An arginine projected from a helix at the binding site of ORF5, a protein from Enterobacterales, offering both hydrogen-bond donors and a long aliphatic stem to pack against. The binder was a 112-residue nanobody, numbered here sequentially along its chain.

Target sequence: MACIDPTQLNKLRNLLDELSDTQATNAIYFSWGNTHQQIADMRNVTPVSVRKSLEEARKKMGLNSLDSLRSVVTTRVQVHIWLACSQLSMSCLQNQ

Starting nanobody: EVQLVESGGGLVQAGGSLRLSCVASGITFSDNPLAWYRQPPGNERDWVATIDGDKTTYADSVKGRFTVSRDNAKNTLYLQMNSLEPEDTATYYCWDHVLAIWGQGTLVTVSS

A model of the two together, with the target as the first chain:
């Protein structure tokens, strides 16, 4: 990813501080539109473990559906990226 | 500077009531989903209640006793806690799901 420095890549998981690292990783991939199977393939785990992880993440975040989980994670990440890009007059938008 | 400041905690007898408040400064809550969490002494932080637009949801342990609400004009999130039990003893935290920041917390102690 051309516009993200290594320190900011680590910050994506930190935005989901209510979740474990595994739950945060799965939730981020899920918010990008991946299915349980696609996440399982990318992470070399089973789809059952991905489904369980996303359900536990939903419960920890107090959300009533996986659709709400996707929406909250997407919005949180997008808002923080936008703020970071705005503050730095960023080359991020130029390097997509 | 963006801050969430919780208040309203204290010592109360079992069966009593408290109302917690959380005021945001440096930012407006807007339509962000908001939540209350609590951390009992020596335990992990647990979800308590969420308000997202007109929808409210509650942890099973507090359902029927706690009510979450918001006043956007005052930039404030509330938690009305009724029929308090000793198990409700914890530090209560305000949370904005979009901004992902915690306040300092407000301690609630329920004595038997």
């Amino acid at each position: 990813m051309a516009c993200i420095d290594p320190t900011q890549l680590n910050k994506l998981r930190n935005l989901l501080d209510e979740l474990s690292d595994t739950q945060a990783t799965n939730a981020i991939y899920f918010s990008w539109g991946n299915t349980h199977q696609q996440i399982a393939d990318m992470r070399n785990v089973t789809p059952v473990s991905v489904r369980k992880s996303l359900e536990e993440a939903r419960k920890k975040m107090g959300l009533n559906s996986l659709d709400s989980l996707r929406s909250v994670v997407t919005t949180r990440v997008q808002v923080h990226i936008w703020l970071a890009c705005s503050q730095l007059s960023m080359s991020c938008l130029q390097n997509q | 500077e963006v801050q969430l400041v919780e208040s309203g905690g204290g010592l109360v007898q079992a069966g009593g009531s408290l109302r917690l408040s959380c005021v945001a400064s440096g930012i407006t809550f807007s339509d962000n989903p908001l939540a209350w969490y609590r951390q009992p002494p020596g335990n992990e932080r647990d979800w308590v209640a969420t308000i997202d637009g007109d929808k409210t949801t509650y942890a099973d342990s507090v359902k029927g006793r706690f009510t979450v609400s918001r006043d956007n004009a005052k930039n404030t999130l509330y938690l009305q806690m009724n029929s308090l039990e000793p198990e409700d003893t914890a530090t209560y935290y305000c949370w904005d799901h979009v901004l992902a920041i915690w306040g300092q917390g407000t301690l609630v102690t329920v004595s038997s």

All structures and effects described here were computational predictions and may not reflect real binding.

The arginine, Arg76, was met by the nanobody's CDR3 residues His97 and Ala100, with Val98 and Leu99 along the same target helix. Binder Tyr37, Trp47 and Thr50 engaged the target's Lys60–Gly62 stretch, while Trp95 and Trp102 hydrogen-bonded to its Glu18 and Asp17, respectively. This design was the first lead.

## Design 1: K55Y, H97F

The predicted effect of K55Y and H97F was weaker binding. Lys55, in CDR2, had only grazed target Asn64, whereas His97 had hydrogen-bonded to Arg76 and the Met61 backbone. Phenylalanine's ring cannot make those bonds, a plausible cause, but no reliable pose emerged to separate the swaps.

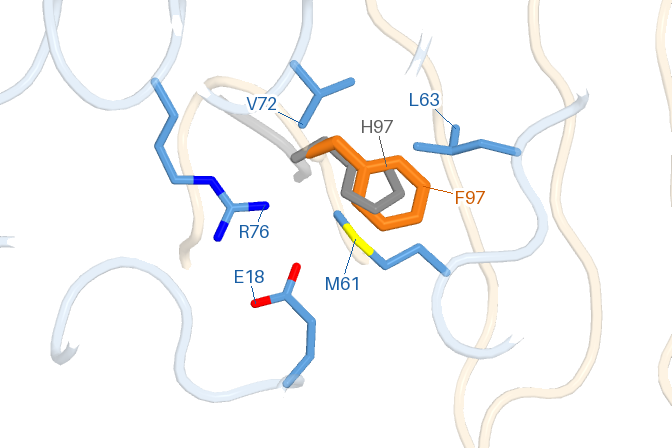
H97F beside Met61, Val72 and Arg76, with the old side chain gray, the new one orange and target residues blue. These views use one predicted model apiece and draw its polar contacts as dashes; the discussion ignores those that don't recur across predictions.

## Design 2: L99M, A100G

Following L99M and A100G, predicted binding was essentially unaltered. Met99 kept the main-chain hydrogen bond to target His80. Gly100 gave up alanine's packing on Arg76, while binder Trp102 gained packing on Glu18. Neither swap was kept.

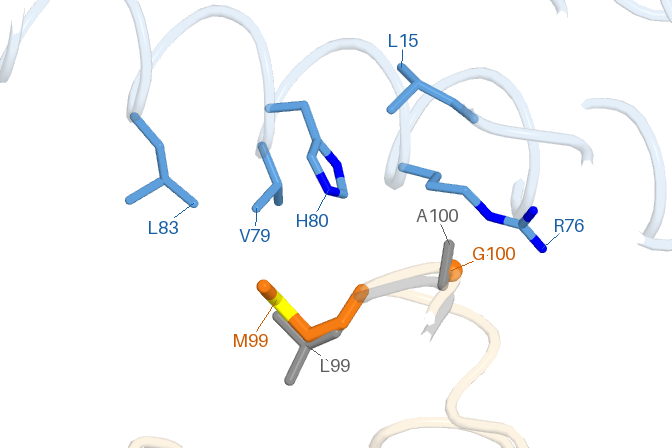
L99M and A100G near Leu15, Arg76 and His80.

## Design 3: A100H

A100H was a large predicted loss for binding. Alanine's methyl group had rested on target Arg76, and the variant could not be placed with confidence. An imidazole ring probably needed more room than this spot offered.

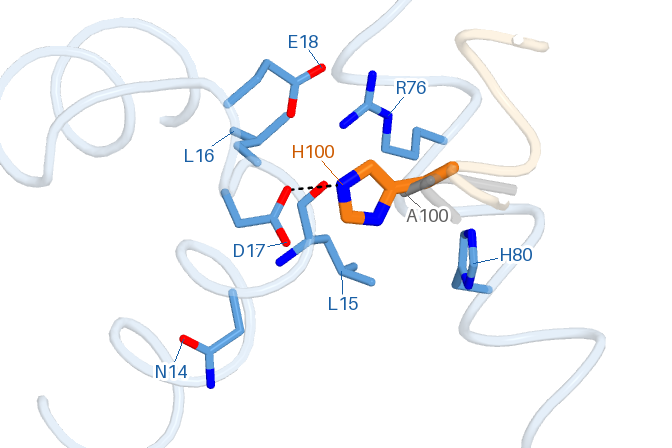
A100H among Leu15, Glu18, Arg76 and His80.

## Design 4: T57K, L99F

After T57K and L99F, the binder was expected to match the current lead in affinity. Lys57, in CDR2, packed on target Asn64 but approached the like-charged Arg58. Phe99 kept the His80 bond and added packing on Val79. Repulsion may have offset the extra contact, and the lead stood.

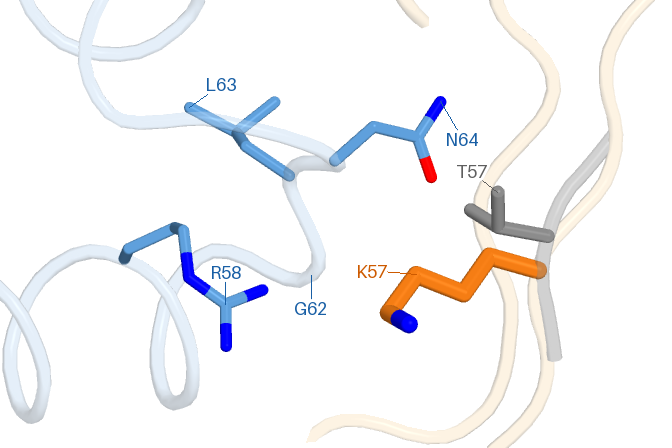
T57K near Arg58 and Asn64.

## Design 5: T50F, T57S, V98Q

The T50F, T57S and V98Q variant was modelled as a much weaker binder than the current lead, with no dependable pose. Phe50 lacked the hydroxyl that had bonded to the target's Gly62 backbone, and Gln98 brought a polar amide where valine had packed on Thr75 and Val79. Either could have contributed.

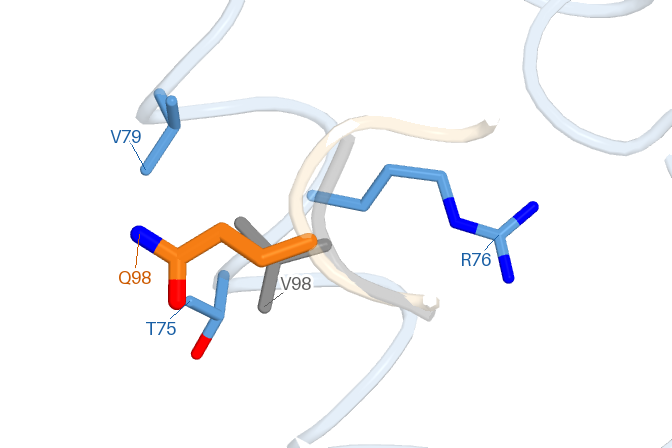
V98Q, laid onto the earlier design's pose, near Thr75 and Val79.

## Design 6: T50S, L99I

T50S and L99I together were expected to leave binding about the same. Serine preserved the hydrogen bond to target Gly62, suggesting that threonine's methyl was dispensable. Ile99 kept its backbone bond to His80, and binder Val98 gained one too. The lead was unchanged.

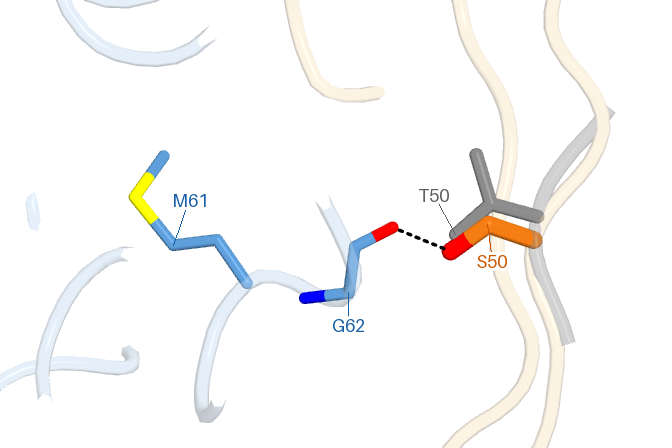
T50S beside Met61 and Gly62.

## Design 7: H97Y, L99N

Following H97Y and L99N, computed binding was reduced. Tyrosine put a longer ring in histidine's place against target Met61 and Val72, and asparagine made the side chain near His80 polar. With the pose uncertain, neither swap could be singled out.

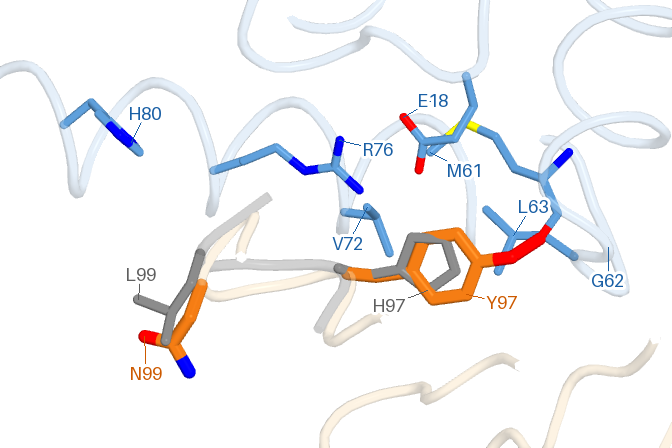
H97Y and L99N with Met61, Val72, Arg76 and His80.

## Design 8: T50I, V98T

T50I with V98T was a heavy loss for predicted binding and gave no trustworthy pose. Ile50 kept threonine's branching but could not bond to target Gly62 through its side chain. Thr98 introduced a hydroxyl into the contact with Thr75 and Val79. Both were possible causes.

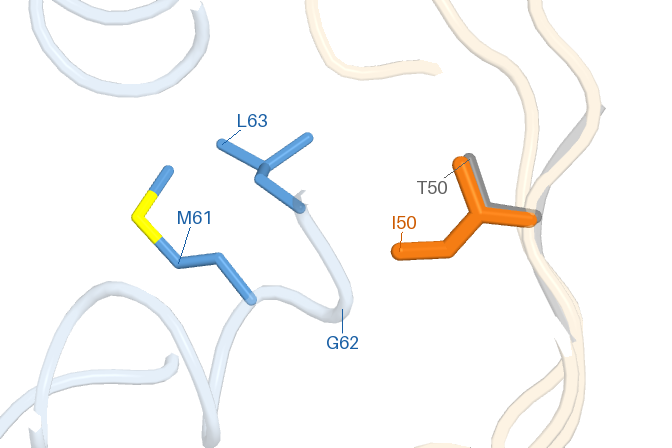
T50I, laid onto the earlier design's pose, near Gly62.

## Design 9: T50S, V98L, L99R

After T50S, V98L and L99R, expected affinity fell far below the current lead's, and the pose was unresolved. Ser50 had been tolerated before, so suspicion fell on CDR3. Leu98 altered the shape facing target Thr75 and Val79, while Arg99 added positive charge near a helix already bearing Arg76.

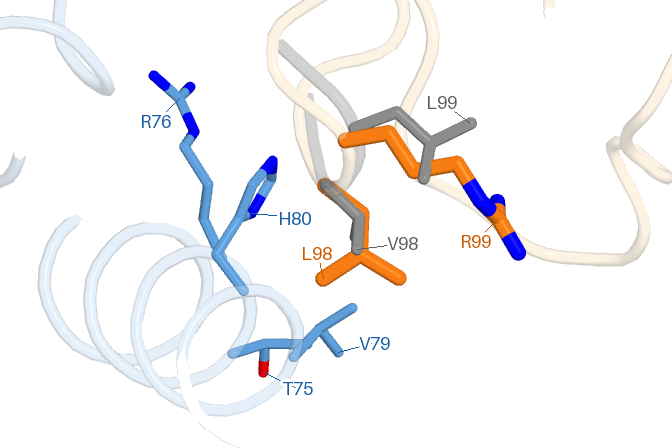
V98L and L99R, laid onto the earlier design's pose, near Thr75, Val79 and His80.

## Design 10: T50G, K55R, L99H

The T50G, K55R and L99H variant was predicted to bind far more weakly than the current lead. Glycine removed the side chain bonding to target Gly62, Arg55 conserved a peripheral charge, and His99 replaced a nonpolar residue. The missing hydroxyl was a reasonable suspect, though no firm pose supported this.

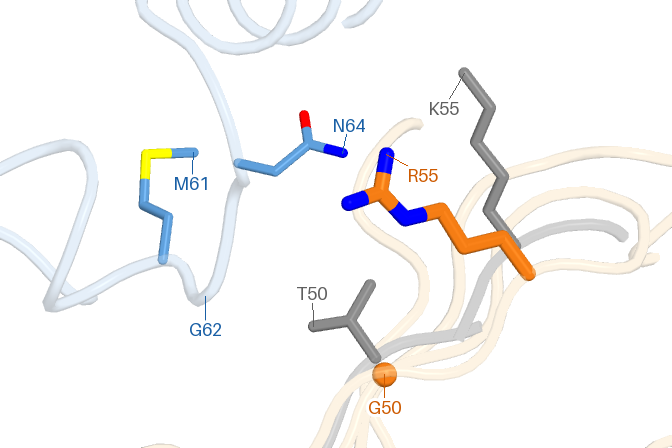
T50G and K55R near Gly62 and Asn64.

## Design 11: P33W, T57L, A100Q

The expected effect of P33W, T57L and A100Q was much weaker binding, with no convincing pose. Pro33, in CDR1, had just brushed target Val72, and Thr57 had been similarly marginal. Gln100 may have crowded Arg76, as histidine seemed to, but the bulky Trp33 could also have interfered.

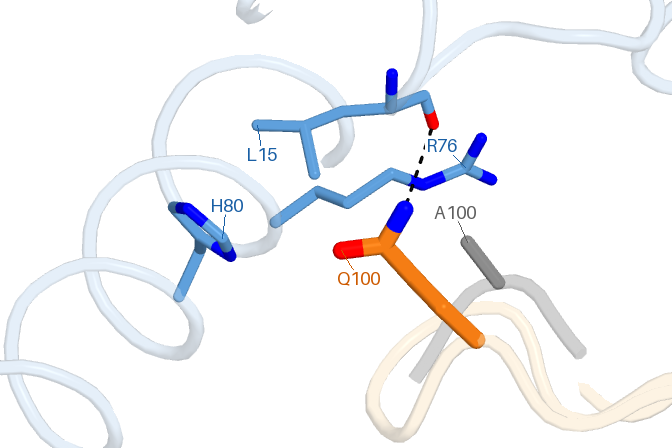
A100Q among Leu15, Arg76 and His80.

## Design 12: V98T

Following V98T alone, modelled binding was about unaltered, and the swap was not retained. Valine's packing on target Thr75 and Val79 faded to glancing contact at little apparent cost. This pointed to T50I as the main liability in design 8.

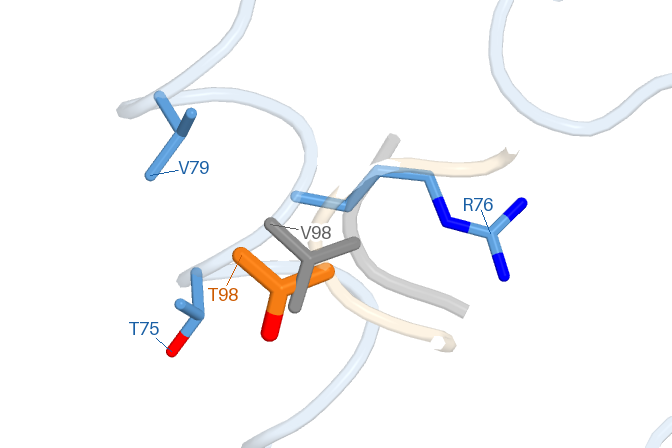
V98T beside Thr75, Arg76 and Val79.

## Design 13: H97Y, V98I

H97Y with V98I was a predicted gain for binding and became the current lead. Tyr97 lost histidine's side-chain bond to target Arg76 but kept the backbone one, still hydrogen-bonded to Met61, and extended its packing to Leu63. Ile98 packed where valine had. Fuller nonpolar contact may have helped, though neither swap was isolated. Design 7 had therefore perhaps suffered from Asn99, or from lacking Ile98.

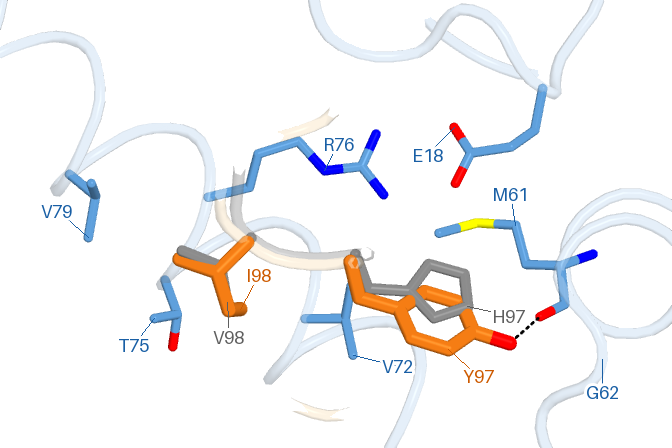
H97Y and V98I against Met61, Val72, Thr75 and Arg76.

## Design 14: Y97F

After Y97F, the binder showed a large computed loss in affinity relative to the current lead, and no reliable pose. Only a hydroxyl had been removed. Its bond to the target's Met61 backbone thus appeared central, consistent with the tolerance of histidine and the setback in design 1.

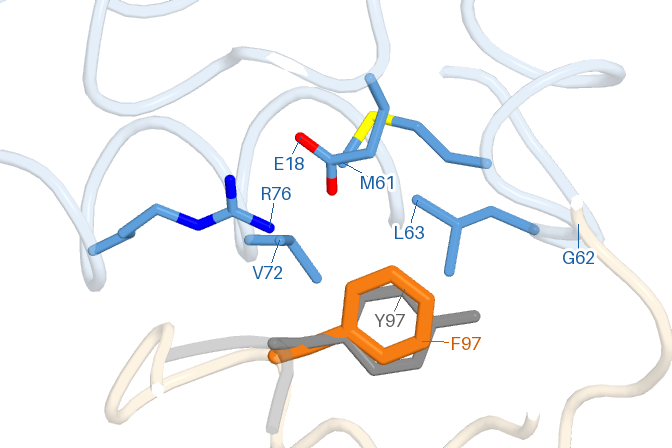
Y97F near Met61, Leu63 and Val72.

## Design 15: W95H

The W95H variant was predicted to be a stronger binder than the current lead, and replaced it. The smaller CDR3 ring kept the hydrogen bond to target Glu18 but no longer packed on it, and framework Trp102 did so instead. Histidine may have fitted this charged corner more easily.

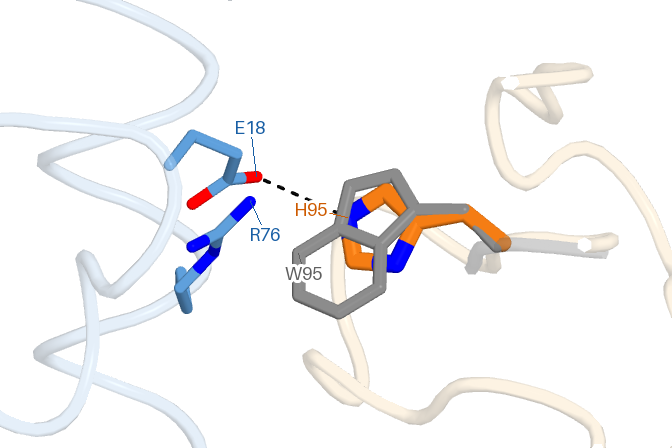
W95H beside Glu18 and Arg76.

## Design 16: T57R, Y97R, L99V

The computed result of T57R, Y97R and L99V was weaker binding. Arg57 bonded to target Gly62 and packed on Leu63 and Asn64, Val99 kept the His80 bond, and binder Glu44 formed a salt bridge with Lys60. However, Arg97 lost the Met61 bond and the packing on Met61 and Leu63. Binder His95 also lost its Glu18 bond, and Ile98 its Thr75 contact. These losses apparently outweighed the additions.

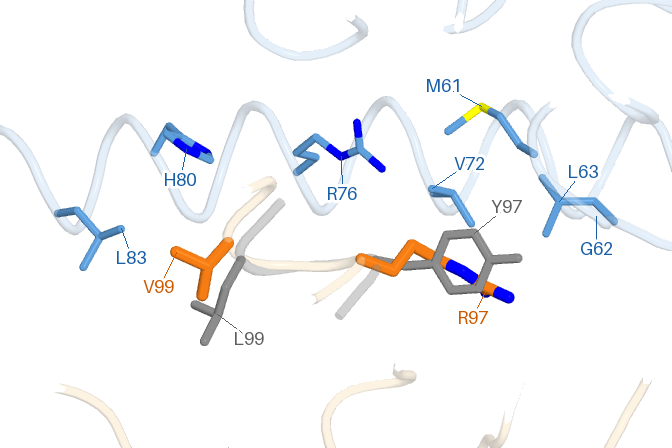
Y97R and L99V with Met61, Val72, Arg76 and His80.

## Design 17: Y97F, L99W, A100I

Following Y97F, L99W and A100I, predicted binding was sharply reduced, leaving the pose in doubt. Phe97, unable to hydrogen-bond to target Met61, had been enough to do this alone. Little could therefore be inferred about Trp99 or Ile100.

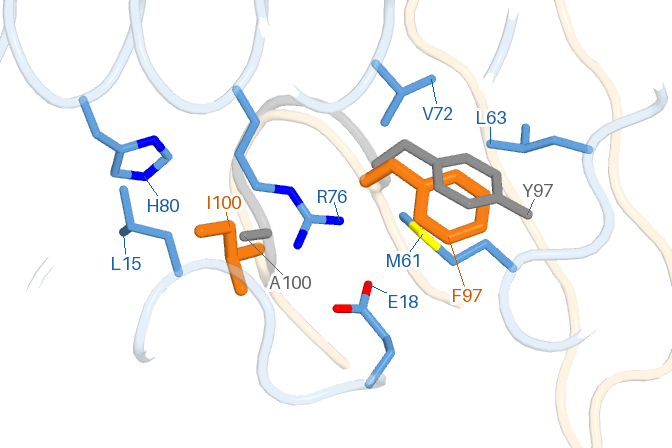
Y97F and A100I near Met61, Val72 and Arg76.

## Design 18: T57L, I98Y, L99M

T57L, I98Y and L99M together were a gain for modelled binding, and all were kept. Leu57 turned a marginal contact into packing on target Leu63 and Asn64, without adding charge near Arg58. Tyr98 packed on Val72 and Thr75 rather than Thr75 and Val79, and Met99 maintained the His80 bond. The new packing plausibly helped, but credit could not be divided.

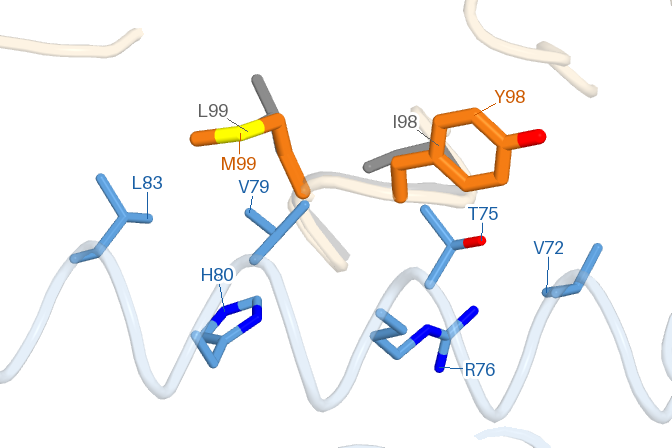
I98Y and L99M along Val72, Thr75, Val79 and His80.

## The resulting nanobody

Design 18 was the best overall, carrying T57L, W95H, H97Y, I98Y (originally valine) and L99M. It was predicted to bind far better than the start, with moderate confidence in the interface. Its His95 hydrogen-bonded to both Glu18 and Arg76 of the target.

Final sequence: EVQLVESGGGLVQAGGSLRLSCVASGITFSDNPLAWYRQPPGNERDWVATIDGDKTLYADSVKGRFTVSRDNAKNTLYLQMNSLEPEDTATYYCHDYYMAIWGQGTLVTVSS

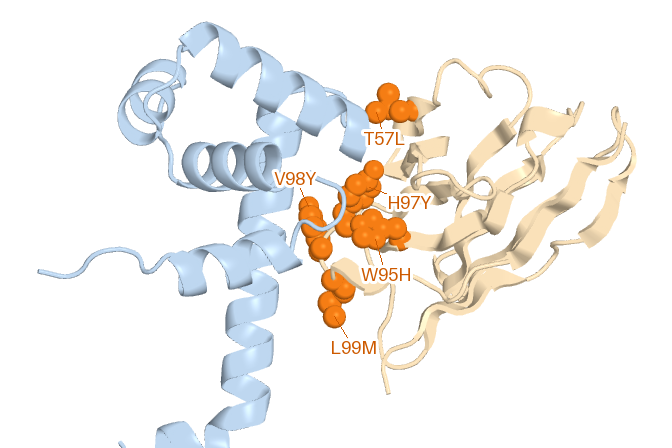
The final complex, with the target pale blue, the binder pale orange and side chains differing from the start as orange spheres.

## What the target asked of a binder

The predictions favored a hydrogen-bonding ring at binder position 97, tyrosine in the best designs, reaching the target's Met61 backbone and packing on Met61, Leu63 and Val72. They preferred histidine to tryptophan at 95, facing Glu18, and were compatible with threonine or serine at 50, facing Gly62, and alanine or glycine at 100, beside Arg76.

Leu57 and Tyr98 supplied packing in the best design. Position 99 bonded to His80 through its backbone and accepted several nonpolar side chains. Framework Tyr37, Trp47 and Trp102 contributed throughout the leads but were never varied.

The clearest things to avoid were phenylalanine at 97 and a large side chain such as histidine at 100. Removing the hydroxyl at 50, arginine at 97 and polar residues at 99 also accompanied predicted losses, though only in combination with other swaps.